# Shaping a minibinder against an LmrA/YxaF-like domain

A tryptophan, with its broad two-ring side chain, marks one side of a mostly helical site on the target, the C-terminal domain-containing LmrA/YxaF-like transcriptional regulator from Actinomycetes. The binder is a 93-residue miniprotein. Every structure and outcome here reflects how a predictive model sees the interface, and none comes from an experiment.

Target sequence: MITSAALLLREKGVAGTSIAEVLRHSRGPRGSVGFHFPGGRAELLTDALGWAGGLVTTILREAASQGTRPDEVFAGICDHYEHQLATSEFAAGCPVGAAAQEAYGDAALGPVISSIIDDWHTGLTAVLTRSGHDPDAATDLAMVCISALEGAISMSRVKRSTAPIRTVRDRIVPMLAAPT

Starting binder sequence: ESEESAKKVVSMLEYNGVTAEKLRKILESSGDKSEAAERLVEVLARIQAGNLSPEEEKRDKAKAYFALAEIAKRNGMSQFQALMKIINAAMEL

Co-folded model of the target and the binder:
């Protein structure tokens, strides 16, 4: 199940997400017929990453379409990860960010992960330009936001503290509220 | 486009463990007794029960999307804000 693989990815990363673990997780307490993966583990992981990454991409596209303020968007995403980390004993991070660190050189996963990040970059850039930010500044600032938050998620997991996310949020949000 | 957005909103709620029961508690605690709040809970319960035809599921996901948008509007916030508040509140339950 693609959903189960995404849930395992955000806690255990690529190396910790096996077909066996996904089947066990997706069957629930009583079990059922197993999931079929014609393309094997690589297909399962790319589908799970695409699904999870696509949720964020959709949120960003909707925010741009509705004219949602970029500071509100970024703060909301930061607050979400802060809550997720705190309530998961710092186990549950970002599945795409975890995969990026482990599998950047993987022939199958690397291009998929790169494409997801491109979609996030484009989406957040659109949120910024819709609010009046200069297009070149918006492009750079969107990548700063993505890089800083992914870094803060990783630091929060290692340090078992949400302080990295709060710092990123508090320092970047003012930059997003004022067009450049 | 709006069909995909509706699927993703529902997927976000489910990915983050928002059951219809948790949602009801969250909306009741906020004092939101609107028809939109009741509709969102009712529709999410039907989707999560898993007994819908593909066409019924598509229709109910659209209803959930628009109910959430109405809740957001009534509370002076964006749909994104309303979605994130619900998800974060559910994590604390």
């Amino acid at each position: 199940m693609i959903t189960s693989a995404a849930l395992l990815l955000r806690e255990k990363g690529v190396a910790g997400t096996s077909i066996a673990e996904v089947l066990r997780h997706s069957r629930g307490p009583r079990g059922s017929v197993g999931f079929h993966f014609p393309g094997g583990r690589a297909e399962l992981l790319t589908d799970a990453l695409g699904w999870a990454g696509g949720l964020v991409t959709t949120i960003l596209r909707e925010a741009a379409s509705q004219g949602t303020r970029p500071d509100e968007v970024f703060a909301g995403i930061c607050d979400h990860y802060e809550h997720q980390l705190a309530t998961s004993e710092f186990a549950a991070g970002c599945p795409v960010g975890a995969a990026a660190q482990e599998a950047y050189g993987d022939a199958a996963l690397g291009p998929v992960i790169s494409s997801i990040i491109d979609d996030w970059h484009t989406g957040l850039t659109a949120v910024l330009t819709r609010s009046g930010h200069d297009p070149d500044a918006a492009t750079d600032l969107a990548m700063v936001c993505i890089s800083a938050l992914e870094g803060a998620i990783s630091m929060s997991r290692v340090k078992r503290s949400t302080a990295p996310i709060r710092t990123v949020r508090d320092r970047i949000v003012p930059m997003l509220a004022a067009p450049t | 486009e709006s069909e995909e957005s509706a699927k993703k909103v529902v997927s976000m709620l489910e990915y983050n463990g928002v059951t219809a029961e948790k949602l009801r508690k969250i909306l009741e605690s906020s004092g939101d007794k609107s028809e939109a709040a009741e509709r969102l809970v009712e529709v999410l319960a039907r989707i999560q029960a898993g007994n819908l035809s593909p066409e019924e599921e598509k229709r109910d996901k659209a209803k959930a999307y628009f109910a959430l948008a109405e809740i957001a509007k009534r509370n002076g916030m964006s749909q994104f804000q309303a979605l994130m508040k619900i998800i974060n509140a559910a994590m604390e339950l």

That tryptophan is the target's W51. The binder meets the site mainly through helices 1 and 5. Each mutant is made from the current lead, initially the starting binder, and compared with it.

## 1. What does Y15->F + N88->F + E92->V do?

This mutant ranks far lower and is set aside. In the current lead, Y15 on helix 1 rests against the target's A6, L7, R10, W51 and L55. On helix 5, N88 touches the target's H83 and E92 hydrogen-bonds to it. All three mutations remove polar groups, and the model can no longer place the binder reliably. Their individual effects cannot be separated.

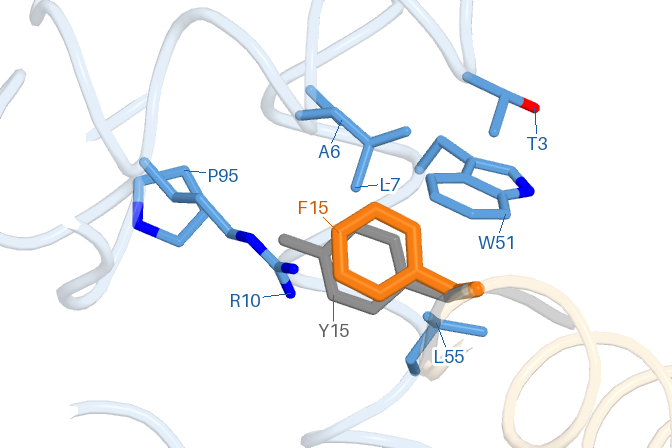
Y15->F near target residues including L7, R10, W51 and L55, with the old side chain gray, the new one orange and the target blue. In every panel, a dashed line is a polar contact in that particular model; the text goes by what most predictions agree on, which may be fewer bonds.

## 2. How does L13->F fare?

It is predicted to improve binding and becomes the current lead. Neither leucine nor phenylalanine at this helix 1 position keeps steady contact with the target. The neighboring E14, however, now touches the target's T3 and hydrogen-bonds to it. The larger ring may adjust how the helix sits, an indirect effect that the contacts cannot confirm.

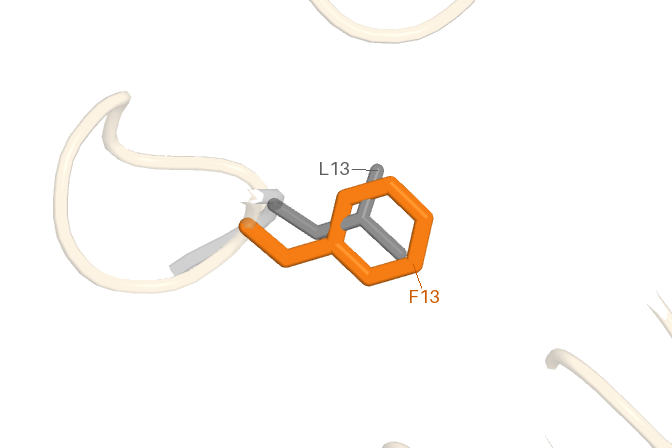
L13->F, with no target residue near enough to be drawn.

## 3. What follows from F80->M?

Predicted binding is greatly impaired, so the current lead keeps F80. This helix 5 ring nestles among the target's I59, V73, G76 and I77, a hydrophobic patch where glycine leaves room for a bulky partner. With methionine, no dependable binding arrangement emerges. Hydrophobicity alone appears insufficient, and the ring's flat, rigid shape probably matters.

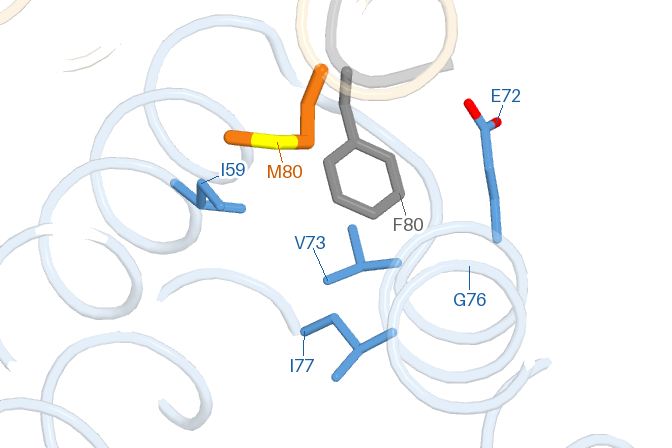
F80->M beside the target's I59, V73, G76 and I77.

## 4. What is the effect of M91->N?

The mutant ranks lower and is dropped. M91, on helix 5, lies against the target's H83 and Q84, whereas asparagine only grazes those residues and T87. The binder's S5 also loses its close fit against the target's E62. A short, polar amide probably cannot cover the surface that methionine reaches.

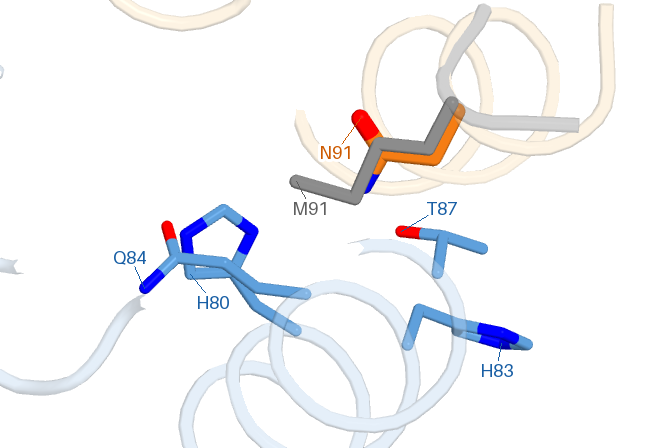
M91->N with the target's H80, H83, Q84 and T87.

## 5. How does the design respond to F80->Y?

It is predicted to bind more weakly, and phenylalanine stays. Tyrosine leaves the target's I59, V73, G76 and I77 and leans on E62 instead. Hydrogen bonds from the binder's Y65 to E62 and from its E14 to the target's T3 disappear, as does S5's packing against E62. The added hydroxyl probably suits the nonpolar patch poorly, so even an aromatic replacement can alter the fit.

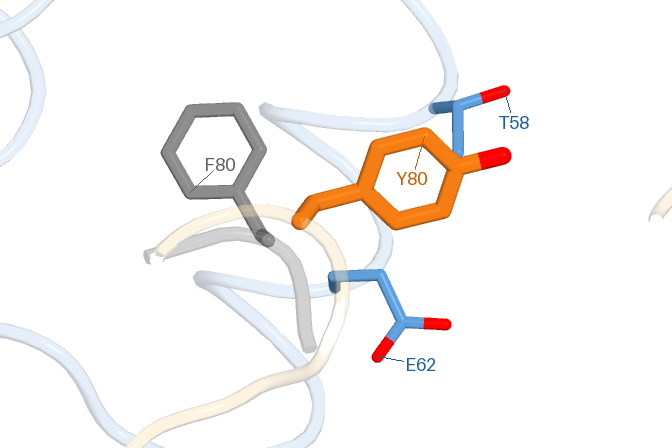
F80->Y with the target's T58 and E62.

## 6. What does K8->Q + Y65->W + M84->A do?

The combination is predicted to diminish binding sharply and is discarded. In the current lead, K8 on helix 1 lies along the target's L55 and T58, Y65 on helix 4 hydrogen-bonds to its E62, and M84 on helix 5 touches its H80. The mutations shorten the side chains at 8 and 84 and remove the hydroxyl at 65. The mutant's position on the target is uncertain, and no single mutation can be blamed.

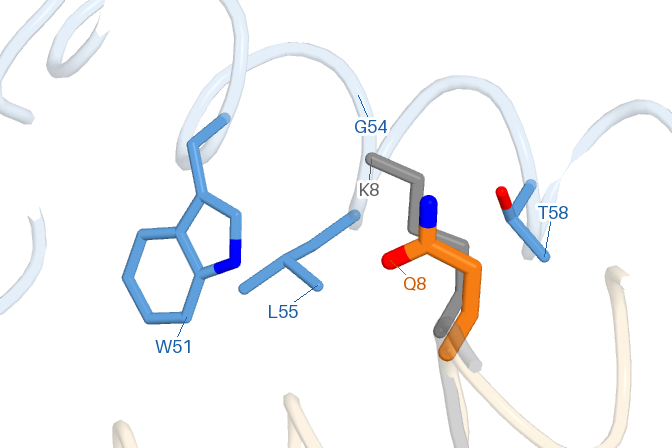
K8->Q near the target's W51, G54, L55 and T58.

## 7. How does N16->A fare?

It ranks lower, leaving the current lead unchanged. N16, on helix 1, only brushes the target's R10, H80 and Q84, and alanine makes no lasting contact. The backbone of the binder's Q79 gains a hydrogen bond to the target's Q66, but S78 loses its bond to the target's E72, while S5 and Y15 loosen from the target's E62 and A6, respectively. The amide may suit its polar surroundings better than its light contacts suggest.

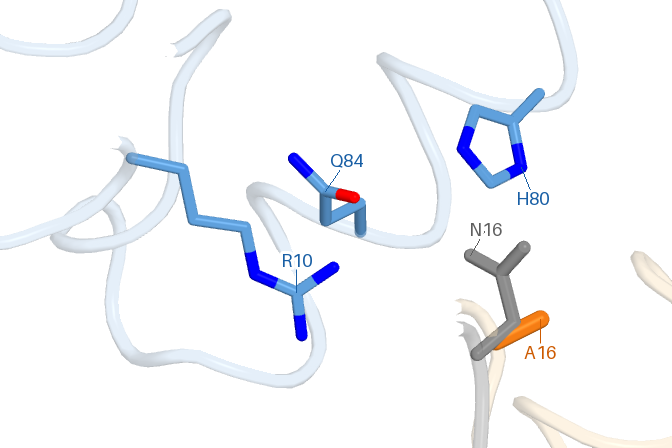
N16->A with the target's R10, H80 and Q84.

## 8. What follows from Y65->K + F80->W + M91->K?

This mutant is predicted to bind much more weakly and is not kept. Lysines replace Y65, which hydrogen-bonds to the target's E62, and M91, which rests on its H83 and Q84. A larger ring replaces F80 at the patch around the target's I59 and V73. The model finds no trustworthy placement. Crowding or the new charges could contribute, but neither is tested alone.

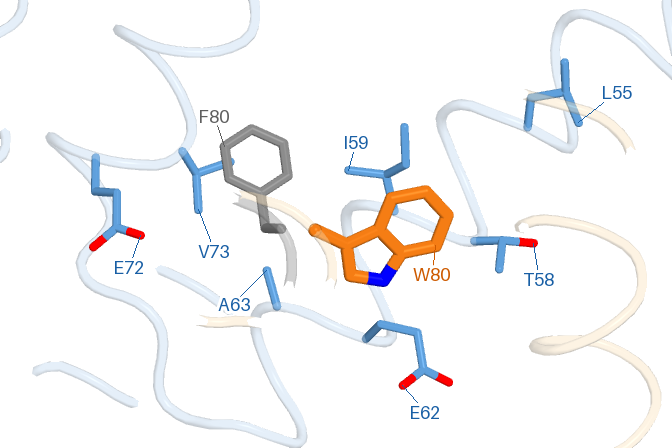
F80->W among target residues including I59, E62, E72 and V73.

## 9. What is the effect of M12->G + F80->M + M91->Q?

The ranking falls far lower, and the current lead stands. M12, on helix 1, covers the target's L55 and I59, and glycine both removes that side chain and tends to destabilize helices. M91 turns polar beside the target's H83 and Q84. The binder has no well-defined position. F80->M alone gives a large drop in mutant 3, so little can be learned about its companions.

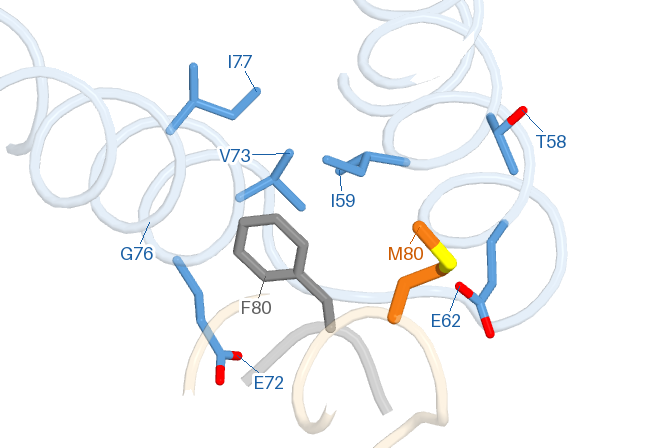
F80->M near target residues including I59, V73, G76 and I77.

## 10. How does the design respond to E14->F + Q79->L + F80->Y?

Predicted binding is severely impaired, and none of these mutations carries forward. Nonpolar side chains replace E14 and Q79, which hydrogen-bond to the target's T3 and Q66, respectively. The model cannot settle on a convincing complex. F80->Y alone causes a smaller drop, suggesting that one or both of the other mutations add to the cost.

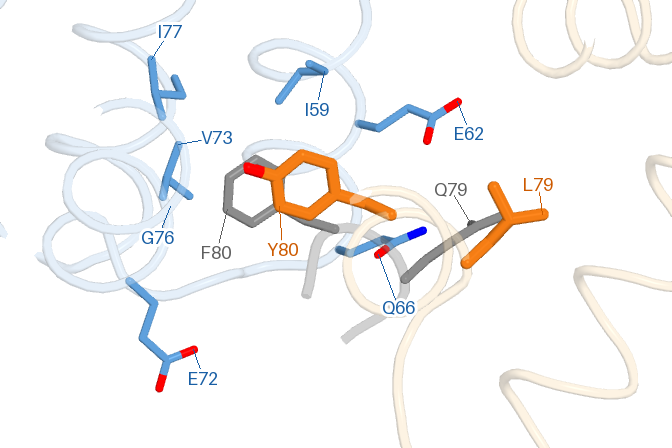
F80->Y + Q79->L near target residues including I59, E62, Q66 and V73.

## 11. What does M12->A do?

It is predicted to diminish binding, so the current lead retains M12. Methionine reaches the target's L55 and I59, while alanine just skims L55. Elsewhere, the binder's S78 and Q81 lose interactions with the target's E72, and S5 fits less closely against its E62. In this background, the shorter side chain probably leaves hydrophobic surface uncovered.

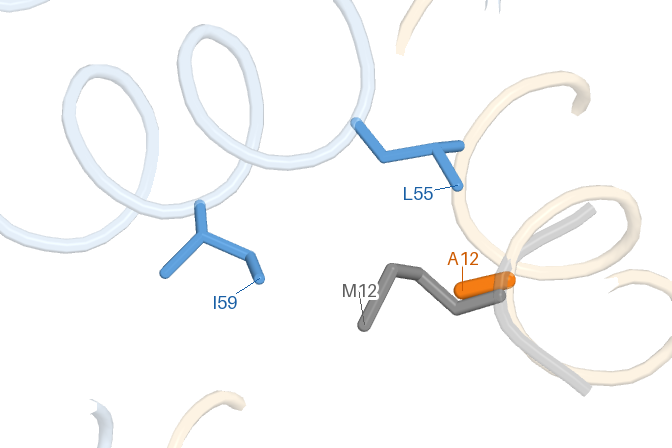
M12->A beside the target's L55 and I59.

## 12. How does N16->L fare?

This mutant ranks far lower and is set aside. Leucine is close to asparagine in size but offers no hydrogen-bonding group to the target's nearby R10, H80 and Q84. The binder's placement becomes unreliable. Together with the alanine result, this suggests that position 16 favors polarity and tolerates nonpolar bulk especially poorly.

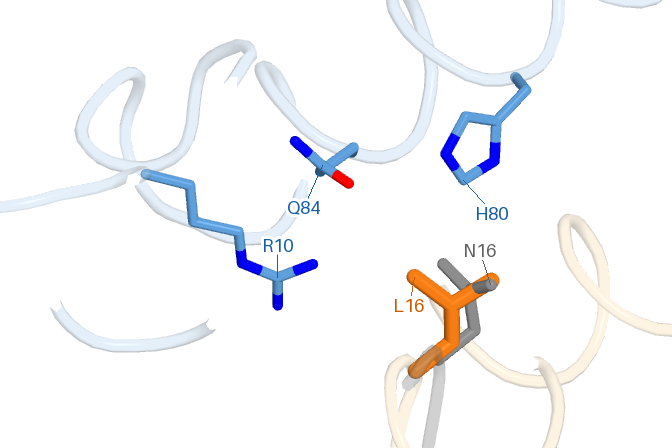
N16->L with the target's R10, H80 and Q84.

## 13. What follows from Q79->S?

The design is predicted to bind more weakly, and glutamine stays. Q79, on helix 5, hydrogen-bonds to the target's Q66, whereas serine does so through its backbone. The binder's S78 and Q81 lose interactions with the target's E72, and E14 loses its bond to the target's T3. The longer side chain may let this end of the helix reach Q66 without disturbing its other contacts.

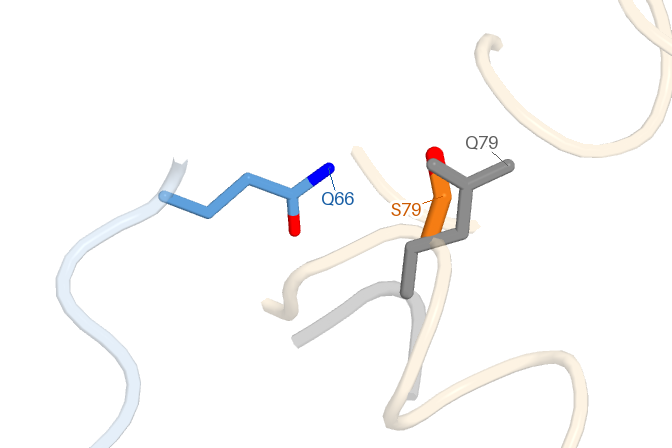
Q79->S beside the target's Q66.

## 14. What is the effect of Y15->E?

It is predicted to impair binding greatly and is discarded. The tyrosine ring spreads across the target's A6, L7, R10, W51 and L55, and with glutamate no reliable complex is predicted. Pairing with R10 might seem attractive, but it probably cannot repay losing the ring and putting a charge against a largely hydrophobic surface.

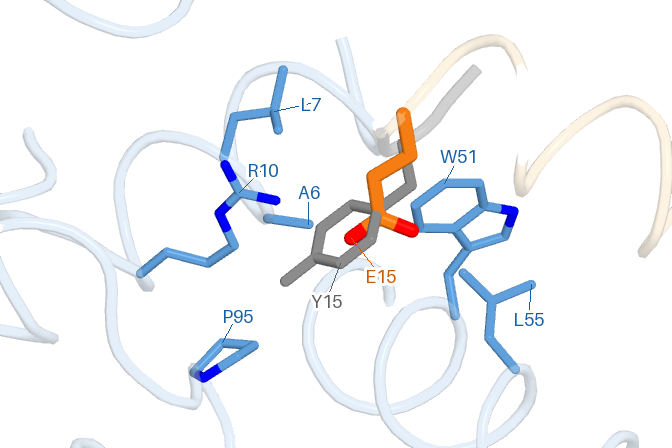
Y15->E among target residues including L7, R10, W51 and L55.

## 15. How does the design respond to K8->M?

Predicted binding gets a large boost, and this mutant becomes the current lead. Lysine lies along the target's L55 and T58, while methionine settles against T58, I59 and E62. The binder's Y65 and F80 gain packing against the target's E62 and E72, respectively, although S11 loses its contact with the target's W51. Methionine offers similar reach without a charge, which probably suits the nonpolar surface around I59.

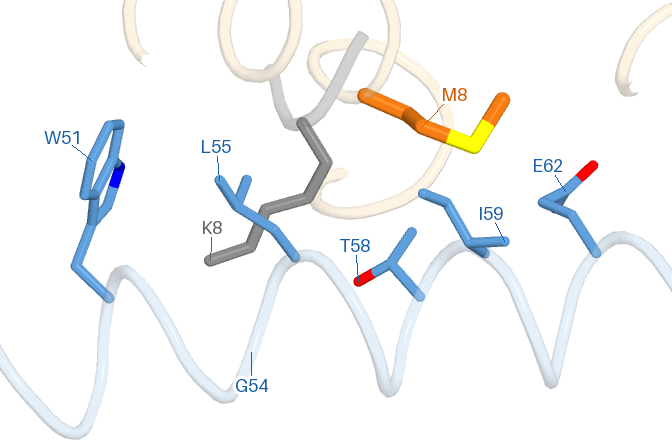
K8->M near target residues including L55, T58, I59 and E62.

## 16. What does M12->A + I87->T + E92->Y do?

This mutant ranks higher and takes over as the current lead. The binder's Y92 preserves the hydrogen bond to the target's H83 and adds ring contacts with the target's H83 and T87. A12 touches the target's L55 but no longer I59, and the binder's position 87, on helix 5, still only brushes the target's H80. Elsewhere, the binder's N16 gains a hydrogen bond to that H80, while its L83 and M84 meet the target's I59 and G76, respectively.

Y92 is a plausible contributor, but no mutant isolates it. M12->A ranks lower alone in mutant 11, so either its companions outweigh a cost here or M8, now covering I59, makes the methionine at 12 less necessary.

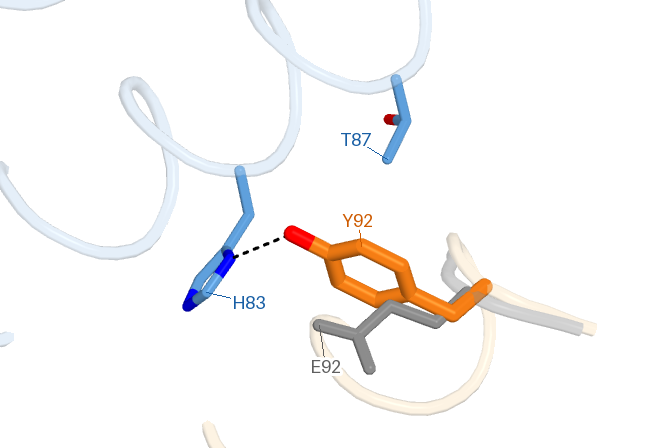
E92->Y with the target's H83 and T87.

## 17. How does Y15->E fare in this background?

It again ranks far lower, and tyrosine stays. In the current lead, Y15 rests against the target's L7, R10, W51 and L55 and has a backbone hydrogen bond to R10. Glutamate leaves the binder without a dependable position. The gains elsewhere apparently cannot make up for exchanging this ring for a charge.

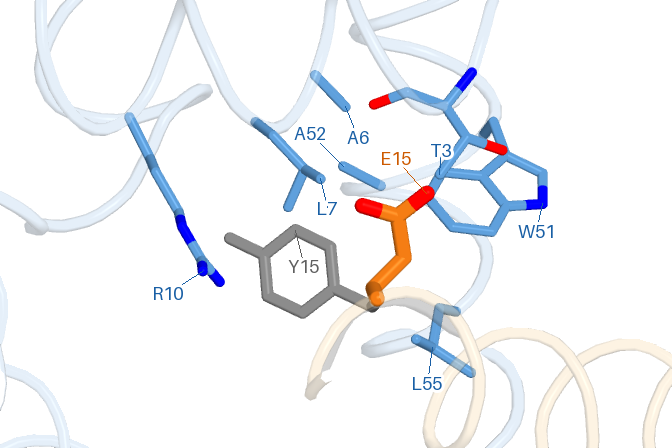
Y15->E among target residues including L7, R10, W51 and L55.

## The resulting design

Mutant 16 is the best overall. It carries K8->M + M12->A + L13->F + I87->T + E92->Y, has a confidently modelled interface and ranks far higher than the start.

Final binder sequence: ESEESAKMVVSAFEYNGVTAEKLRKILESSGDKSEAAERLVEVLARIQAGNLSPEEEKRDKAKAYFALAEIAKRNGMSQFQALMKITNAAMYL

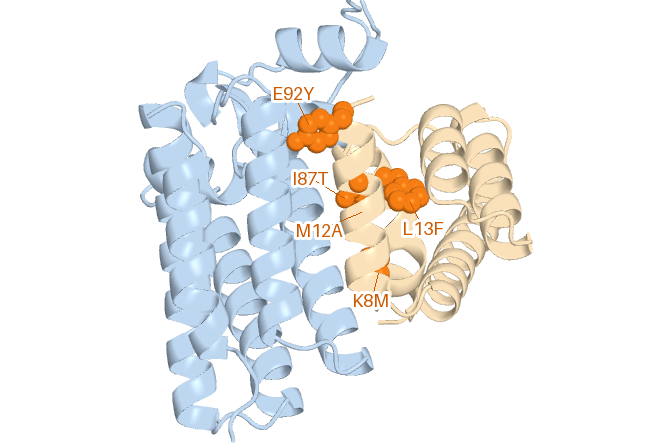
The whole final complex, with the target pale blue, the binder pale orange and side chains that differ from the start as orange spheres.

## What this target wants

The predictions favor aromatic anchors at binder positions 15 and 80: tyrosine against the target's L7, R10, W51 and L55, and phenylalanine against its I59, V73, G76 and I77. They also favor long, nonpolar methionines at 8, beside the target's T58 and I59, and at 91, beside its H83 and Q84. F13 seems to help indirectly.

Around these, the predictions favor amide side chains at binder positions 16 and 79, facing the target's H80 and Q66. Y92 fits against the target's H83 and T87, although its support comes only from a combined mutant.

The changes to avoid, by these predictions, are glutamate at 15, methionine or tyrosine at 80, nonpolar residues at 16, serine at 79 and asparagine at 91. Alanine at 12 depends on context: it ranks lower alone and succeeds only alongside other changes, in a design where other side chains cover the target's I59.